Recognition of a bacterial acyl carrier protein by an antibody Fv

The target was a bacterial acyl carrier protein, a member of the family of small proteins that carry growing acyl chains between enzymes. Its sequence was: MTKEEVLGKVVEILKKYSKADVAEDAIKMETTILDDLKVNSARLVDIVLDFEDTFDIEVEDDDADKVRTVGDGVELILAKI

The site was a patch of helices and adjoining loops, where exposed aliphatic side chains lay among polar and charged ones. The binder was an antibody Fv with these starting sequences: VH: QVQLQESGPGLVKPSETLSLTCTVSGFSVSYSFWHWVRQAPGKGLEWLGVIQGGESTYYNTPFTSRLTISVDTSKNQFSLKLSSVTAADTAVYYCARDGKVIDFHWGQGTLVTVSS VL: EIVLTQSPDFQSVTPKEKVTITCRASQSVGNWLHWYQQKPDQSPKLLIKHASELVSGIPSRFSGSGSGTDFTLTINSLEAEDAATYYCQQNNQLPVTFGQGTKLEIK

Modelled complex:
Amino acid sequence: MTKEEVLGKVVEILKKYSKADVAEDAIKMETTILDDLKVNSARLVDIVLDFEDTFDIEVEDDDADKVRTVGDGVELILAKI
Amino acid sequence: QVQLQESGPGLVKPSETLSLTCTVSGFSVSYSFWHWVRQAPGKGLEWLGVIQGGESTYYNTPFTSRLTISVDTSKNQFSLKLSSVTAADTAVYYCARDGKVIDFHWGQGTLVTVSS
Amino acid sequence: EIVLTQSPDFQSVTPKEKVTITCRASQSVGNWLHWYQQKPDQSPKLLIKHASELVSGIPSRFSGSGSGTDFTLTINSLEAEDAATYYCQQNNQLPVTFGQGTKLEIK
Repeated sequence: MTKEEVLGKVVEILKKYSKADVAEDAIKMETTILDDLKVNSARLVDIVLDFEDTFDIEVEDDDADKVRTVGDGVELILAKI
Repeated sequence: QVQLQESGPGLVKPSETLSLTCTVSGFSVSYSFWHWVRQAPGKGLEWLGVIQGGESTYYNTPFTSRLTISVDTSKNQFSLKLSSVTAADTAVYYCARDGKVIDFHWGQGTLVTVSS
Repeated sequence: EIVLTQSPDFQSVTPKEKVTITCRASQSVGNWLHWYQQKPDQSPKLLIKHASELVSGIPSRFSGSGSGTDFTLTINSLEAEDAATYYCQQNNQLPVTFGQGTKLEIK
């Protein structure tokens, strides 16, 4: 999968769990999980589980804890697929 | 193992800024979620806010105009500043870490008294 | 904001009795509900996470149950050292909120 294809799916998943009123096309690699998307630690767990299912990967706890931005999530997935 | 230790002045004058630091060992302050919680004497626990990744913050509504949480990555610390304090801000202040596994790991707490 | 209401506020109990403490959430928190014990002059200590998962090192007399809005902490045979204040806490959404606390004393 390309970075752009991964980003598209990541944005879809993040919108599912985000409490923010943010348009899908405004979500970029530098978009922050907590401040921009209002995703807390509990929602981050939900997102990681959805990443694992969607991309058929396993995400370690230490890797999940390092996700701060959309781009961090995309790069994490790219390293595992 | 992660350890957290609060530090700062135990006495602050009204109208001044309360400033506390949490020193983190065993994990990088640049990752995870870092919280401040306080407890007034004889009262319950009150959540103040959180910082993720050194700059991304969310503050509890009563504190949005007075509270700043920040990170110093070079010292592996995160800090609290609460401006314009009154006696109502007298409390034990705790720092805490919250990671993917939801398990608040708390500091030991530090009492801050707001008094003339 | 999710309000957590504990019951009772205070209970005086005899050793070896079974004690139950309830926590009701104003809206569903799923299983993102946690229980803490706090003794005087100490930081809160996590007992139960995710409604029912006993934390490593916590005595098996402690258990938790419930999901959604109604949760229970149970101490199956109270010991004198269990005299403390107990808090429920949710992190299903921000802001993080705590119950008002339940103080247990020994008769």

All structures and binding outcomes described here were predicted by computation, and none was measured. Residues are numbered sequentially along each chain, not by an antibody scheme.

In the starting model, heavy-chain Phe33 lay against target Leu34, Asn40, Ser41 and Leu44. Heavy-chain Arg97 and Lys100 formed salt bridges with target Asp65 and Asp61, respectively, while light-chain Trp32 covered target Ala42 and Val45. Each mutant was built on and compared with the best design so far, called the reference.

Heavy-chain Ser32 to Arg, in CDR-H1, had a negative predicted effect. The serine's backbone had been hydrogen-bonded to that of target Asp65, whereas the mutant could not be placed reliably on the target. A nearby acid might seem to invite arginine, but this close approach of backbones may have left too little room.

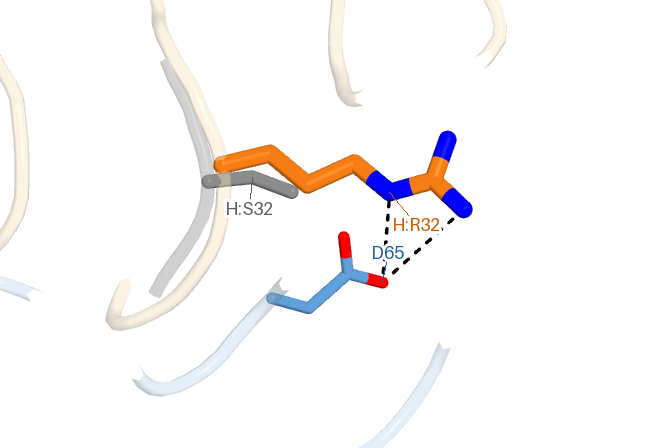
Heavy-chain Ser32 to Arg beside target Asp65, with the old side chain in gray, the new one in orange and the target in blue. Only one of the repeated predictions is pictured each time, with dashes for its possible hydrogen bonds; the text follows the consensus of the predictions, so the two can differ.

For heavy-chain Ile102 to Arg, in CDR-H3, the predicted effect was strongly negative. Isoleucine had only grazed target Ser41, yet the mutant had no dependable binding mode. So slight a contact did not explain the loss, although a long, charged side chain may have disturbed the loop's own packing.

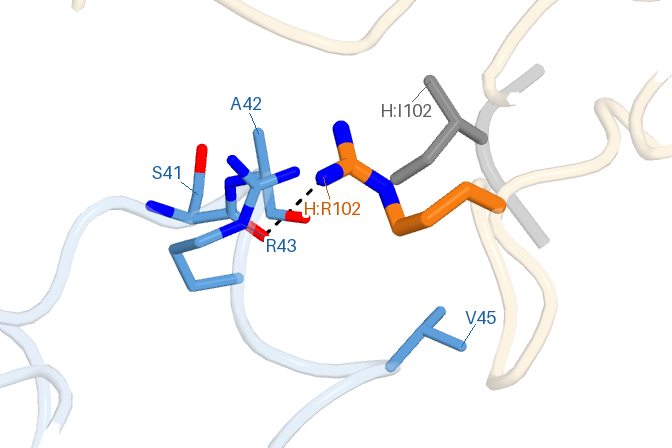
Heavy-chain Ile102 to Arg, with target Ser41, Ala42, Arg43 and Val45.

Heavy-chain Ser30 to Glu and Gln52 to Met together had a strongly negative predicted effect. Ser30, in CDR-H1, had merely brushed target Arg68, but Gln52, in CDR-H2, had rested on target Leu34 and hydrogen-bonded to the backbone of target Val67. The mutant's placement was uncertain. Methionine lacks the amide that made this bond, a plausible cause, though the mutations were not separated.

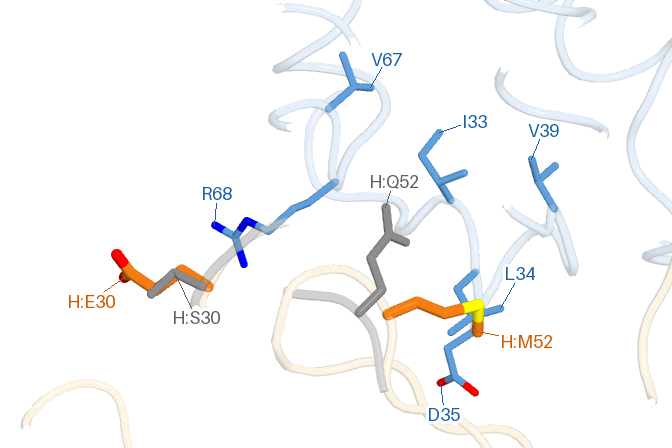
Heavy-chain Ser30 to Glu and Gln52 to Met, laid onto the reference pose near target Leu34, Val67 and Arg68.

When heavy-chain Gly99 to Arg was paired with light-chain Gln93 to Tyr, the predicted effect was strongly negative. The CDR-H3 glycine had made glancing contact with target Ser41 and Asp65, and the CDR-L3 glutamine with target Asn40 and Arg43. No trustworthy complex emerged with the larger residues. Crowding or altered loop shape could have been responsible, at either position.

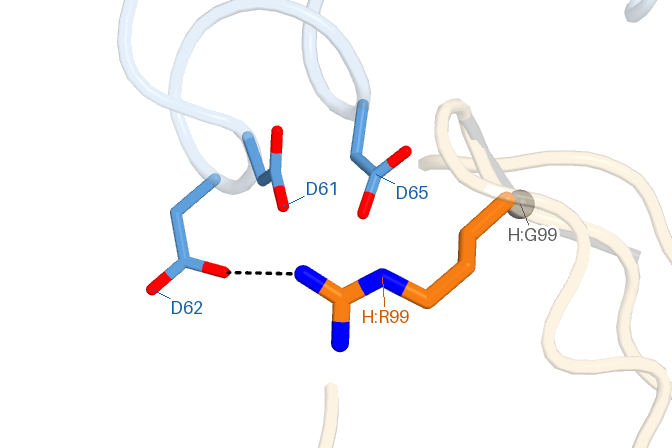
Heavy-chain Gly99 to Arg, with target Asp61, Asp62 and Asp65.

The predicted effect of heavy-chain Ser30 to Asp was about neutral. Like serine, aspartate only skimmed target Arg68 and formed no salt bridge, although heavy-chain Tyr31 now leaned on that arginine. The position seemed too peripheral for a complementary charge to matter, and the starting design remained the reference.

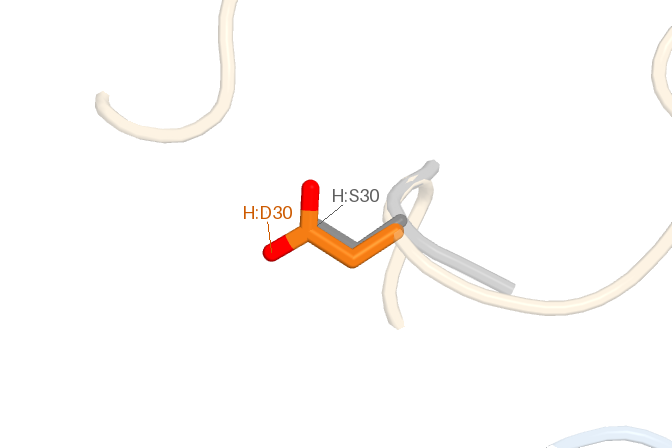
Heavy-chain Ser30 to Asp, with no target residue near enough to be drawn.

Light-chain Leu94 to Trp, in CDR-L3, had a positive predicted effect. Leucine had contacted target Asn40, and tryptophan extended this to Leu34 and Ser41. Heavy-chain Ser56 gained a hydrogen bond to target Asp35, while heavy-chain Phe33 and Val50 lost contact with target Leu34, and Phe33 with target Asn40 as well. The broad indole, suited to mixed polar and nonpolar surfaces, apparently more than repaid those losses. This mutant became the reference.

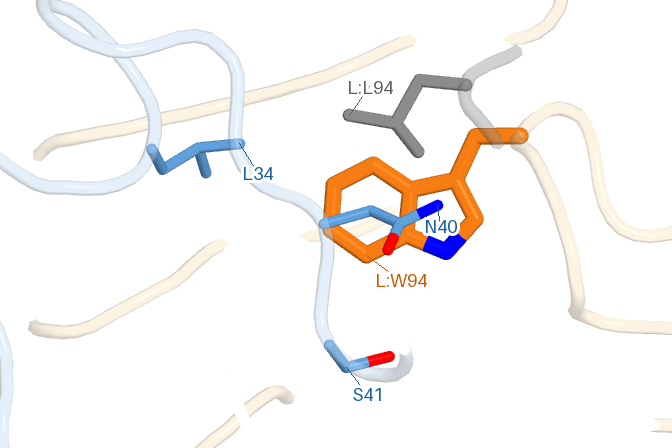
Light-chain Leu94 to Trp, with target Leu34, Asn40 and Ser41.

Combining heavy-chain Ser32 to Gly with light-chain Gln93 to Asp gave a positive predicted effect. Where glutamine had scarcely reached target Asn40, aspartate formed a salt bridge with target Lys19. Around target Asp65, glycine made only a faint contact in place of serine's backbone hydrogen bond, heavy-chain Lys100 lost its own backbone bond, and heavy-chain Tyr31 gained a packing contact. The new charge pair was an attractive explanation, but glycine may also have contributed. Both mutations were carried forward.

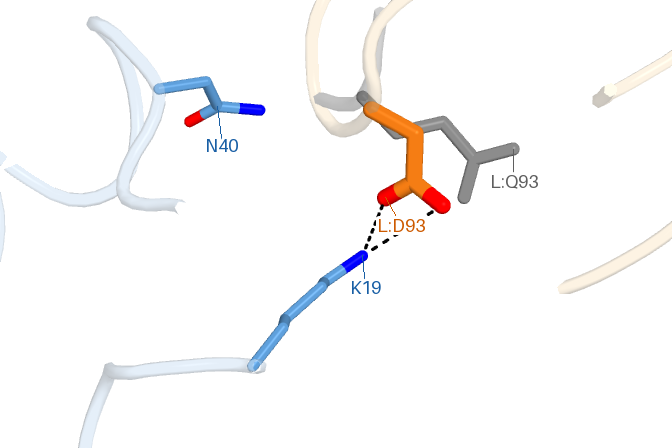
Light-chain Gln93 to Asp, with target Lys19 and Asn40.

For heavy-chain Tyr31 to Phe with Phe33 to Gly, both in CDR-H1, the predicted effect was strongly negative. Tyr31 had lain against target Asp65 and Lys66, and Phe33 against target Ser41 and Leu44, but the mutant found no well-defined position. The first mutation removed only a hydroxyl and the second an entire side chain, making the second the likelier cause on chemical grounds.

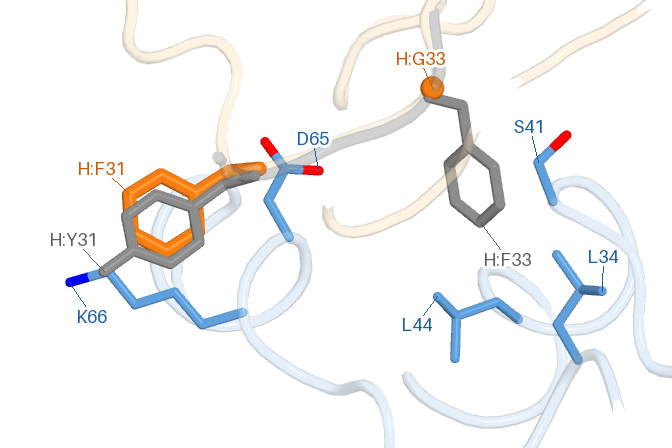
Heavy-chain Tyr31 to Phe and Phe33 to Gly, laid onto the reference pose with target Leu34, Ser41, Leu44, Asp65 and Lys66.

Heavy-chain Lys100 to Pro, in CDR-H3, left predicted binding essentially unchanged. Lysine's packing and salt bridge with target Asp61 gave way to contacts between the proline ring and target Ala64 and Asp65. Salt bridges must compete with hydration, and compact packing was apparently worth about as much here. The mutant was not adopted.

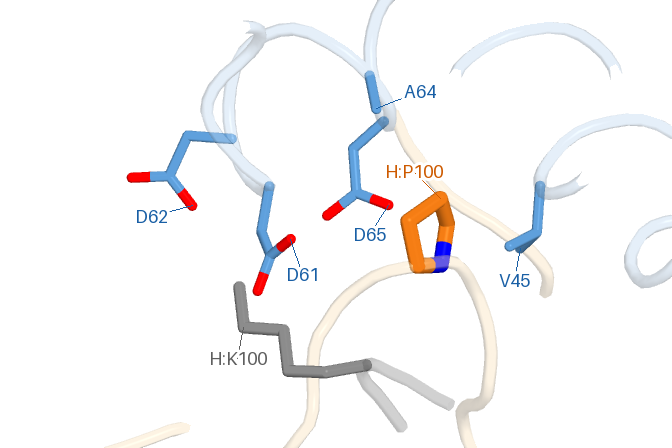
Heavy-chain Lys100 to Pro, with target Val45, Asp61, Asp62, Ala64 and Asp65.

With light-chain Asp93 to Arg, the predicted effect was negative. The salt bridge to target Lys19 was replaced by a close approach of positive charges. Heavy-chain Lys100 gained packing against target Ala64 and hydrogen bonds to target Val59 and Asp65, but these did not compensate. The reversal suggested that charge mattered opposite target Lys19, and aspartate was retained.

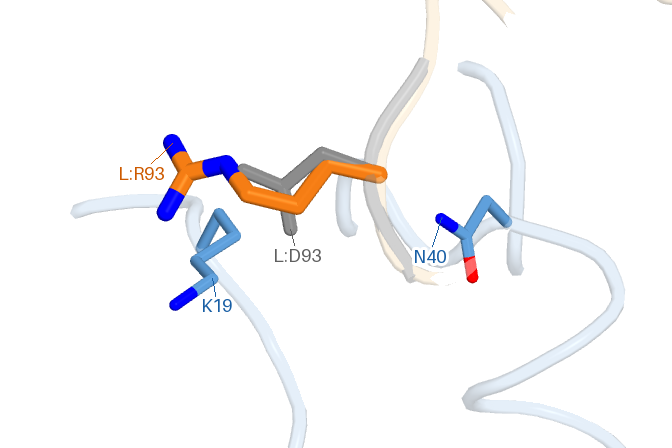
Light-chain Asp93 to Arg, with target Lys19 and Asn40.

Heavy-chain Tyr58 to Leu together with Lys100 to Pro had a strongly positive predicted effect. In the reference, the CDR-H2 tyrosine had no consistent target contact, whereas leucine settled against target Leu34. Proline gave up the salt bridge to target Asp61 and met target Leu44, Ala64 and Asp65. Heavy-chain Phe33, Val50 and Gln52 gained contacts with target Asn40, Leu34 and Ile33, respectively, while light-chain Trp94 left target Ser41. Since proline alone had been neutral, the gain probably came from leucine's hydrophobic fit, by itself or in cooperation with proline. The double mutant became the reference.

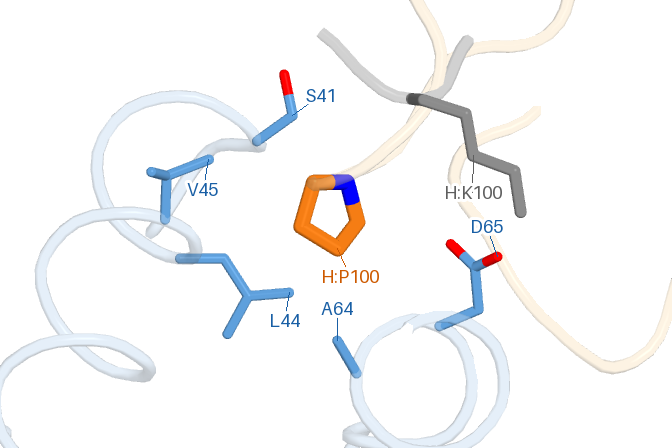
Heavy-chain Lys100 to Pro, with the old binder laid onto the new pose near target Leu44, Ala64 and Asp65.

The predicted effect of heavy-chain Tyr31 to Phe with Val101 to Thr was about neutral. Phenylalanine kept the contact with target Lys66 and added Asp65, while threonine, in CDR-H3, sat against target Asp61 as valine had. Both mutations roughly preserved shape, and neither hydroxyl seemed important. The reference stayed as it was.

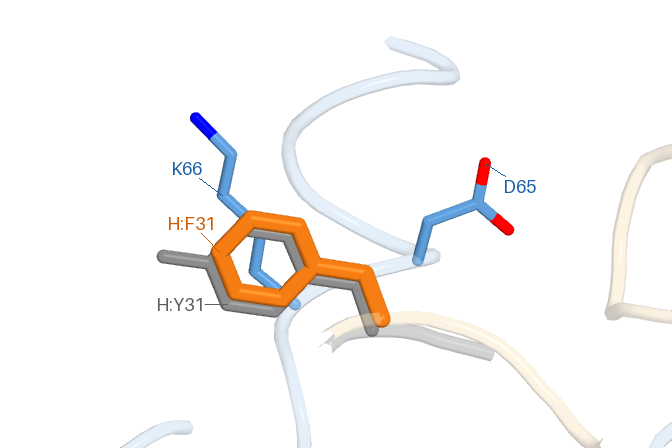
Heavy-chain Tyr31 to Phe, with target Asp65 and Lys66.

Light-chain Trp32 to Gly and Trp94 to Thr jointly had a strongly negative predicted effect. In CDR-L1, glycine left target Ala42 and Val45 without their aromatic partner. Trp94 had spanned target Leu34, Lys38, Val39 and Asn40 and hydrogen-bonded to the Lys38 backbone, but threonine only grazed Asn40. Heavy-chain Gln52 also lost contact with target Ile33, and heavy-chain Ser56 its bond to the backbone of target Asp35. Reduced surface burial was the likely cause, though each ring's share was unresolved.

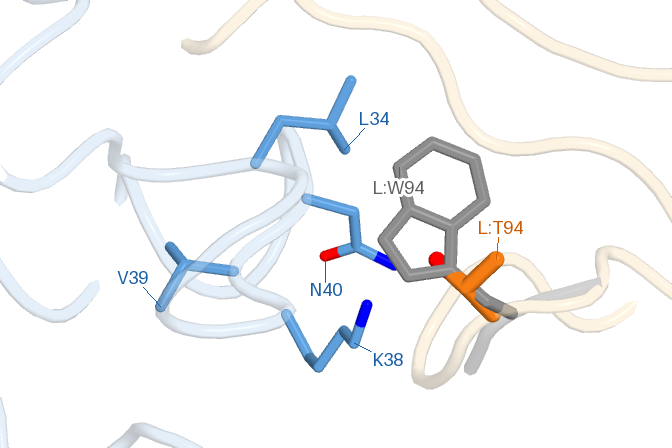
Light-chain Trp94 to Thr, with target Leu34, Lys38, Val39 and Asn40.

For heavy-chain Phe33 to Val, the predicted effect was strongly negative. The ring had bridged target Leu34, Asn40, Ser41 and Leu44, and without it the complex could not be modelled with confidence. Valine is hydrophobic but presumably too short to fill that space, which also fitted the earlier mutant with glycine here.

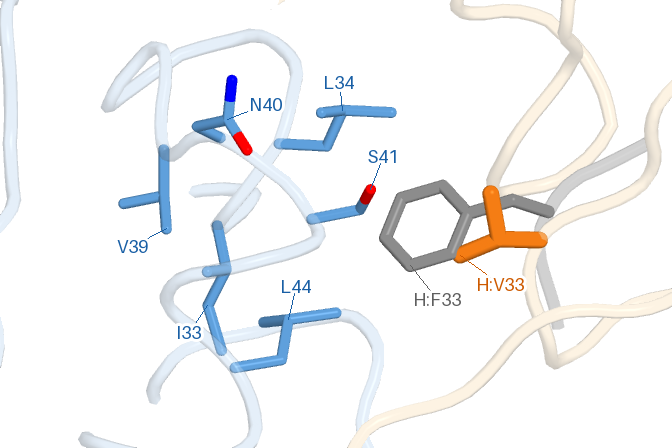
Heavy-chain Phe33 to Val, with target Leu34, Asn40, Ser41 and Leu44 among its neighbors.

Heavy-chain Gln52 to Tyr had a strongly negative predicted effect. Tyrosine kept the contacts with target Ile33, Leu34 and Arg68 and the hydrogen bond to the Val67 backbone, and even added packing against Val67. Elsewhere, heavy-chain Gly32 and Ser56 lost hydrogen bonds to the backbones of target Asp65 and Asp35, respectively, and heavy-chain Val50 parted from target Leu34. The ring may have fitted locally while wedging its neighbors away.

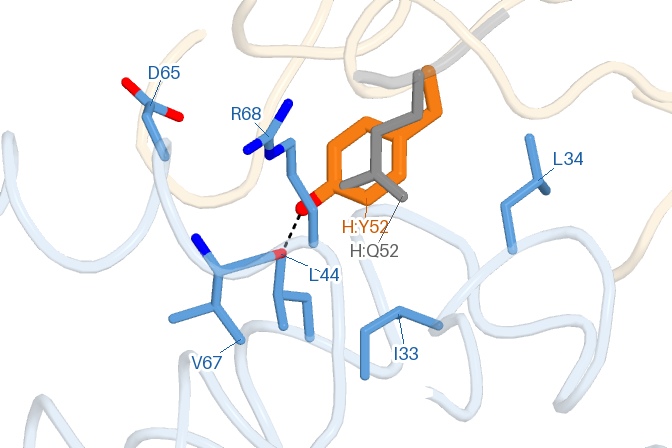
Heavy-chain Gln52 to Tyr, with target Ile33, Leu34, Leu44, Asp65, Val67 and Arg68.

The best design overall carried heavy-chain Ser32 to Gly, Tyr58 to Leu and Lys100 to Pro, with light-chain Gln93 to Asp and Leu94 to Trp. Its interface was modelled with confidence, and its predicted binding was far better than that of the start. Its sequences were: VH: QVQLQESGPGLVKPSETLSLTCTVSGFSVSYGFWHWVRQAPGKGLEWLGVIQGGESTLYNTPFTSRLTISVDTSKNQFSLKLSSVTAADTAVYYCARDGPVIDFHWGQGTLVTVSS VL: EIVLTQSPDFQSVTPKEKVTITCRASQSVGNWLHWYQQKPDQSPKLLIKHASELVSGIPSRFSGSGSGTDFTLTINSLEAEDAATYYCQQNNDWPVTFGQGTKLEIK

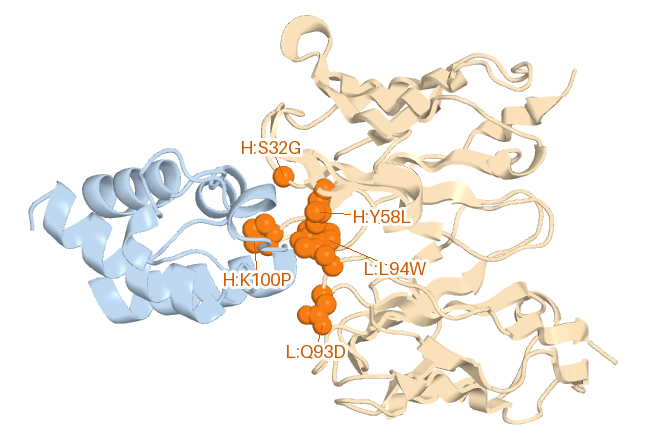
The final complex, with the target in pale blue, the binder in pale orange and side chains that differ from the start as orange spheres.

The predictions favored a binder that enclosed target Leu34 and Leu44 in well-fitted hydrophobic side chains: phenylalanine at heavy-chain 33, leucine at heavy-chain 58 accompanied by proline at 100, and tryptophan at light-chain 94. Light-chain Trp32 extended this cover to target Ala42 and Val45. Among polar contacts, they favored glutamine at heavy-chain 52, bonded to the backbone of target Val67, and an acid at light-chain 93, facing target Lys19. Heavy-chain Arg97 and Asp98 engaged target Asp65 and Ser41 but were never varied, while heavy-chain 30, 31 and 101 tolerated modest changes. The predictions disfavored shrinking heavy-chain Phe33 or the pair of light-chain tryptophans, placing a bulky ring at heavy-chain 52, and setting a positive charge beside target Lys19. Despite the acids in the site, they also disfavored arginine at heavy-chain 32 and 102, and possibly at 99.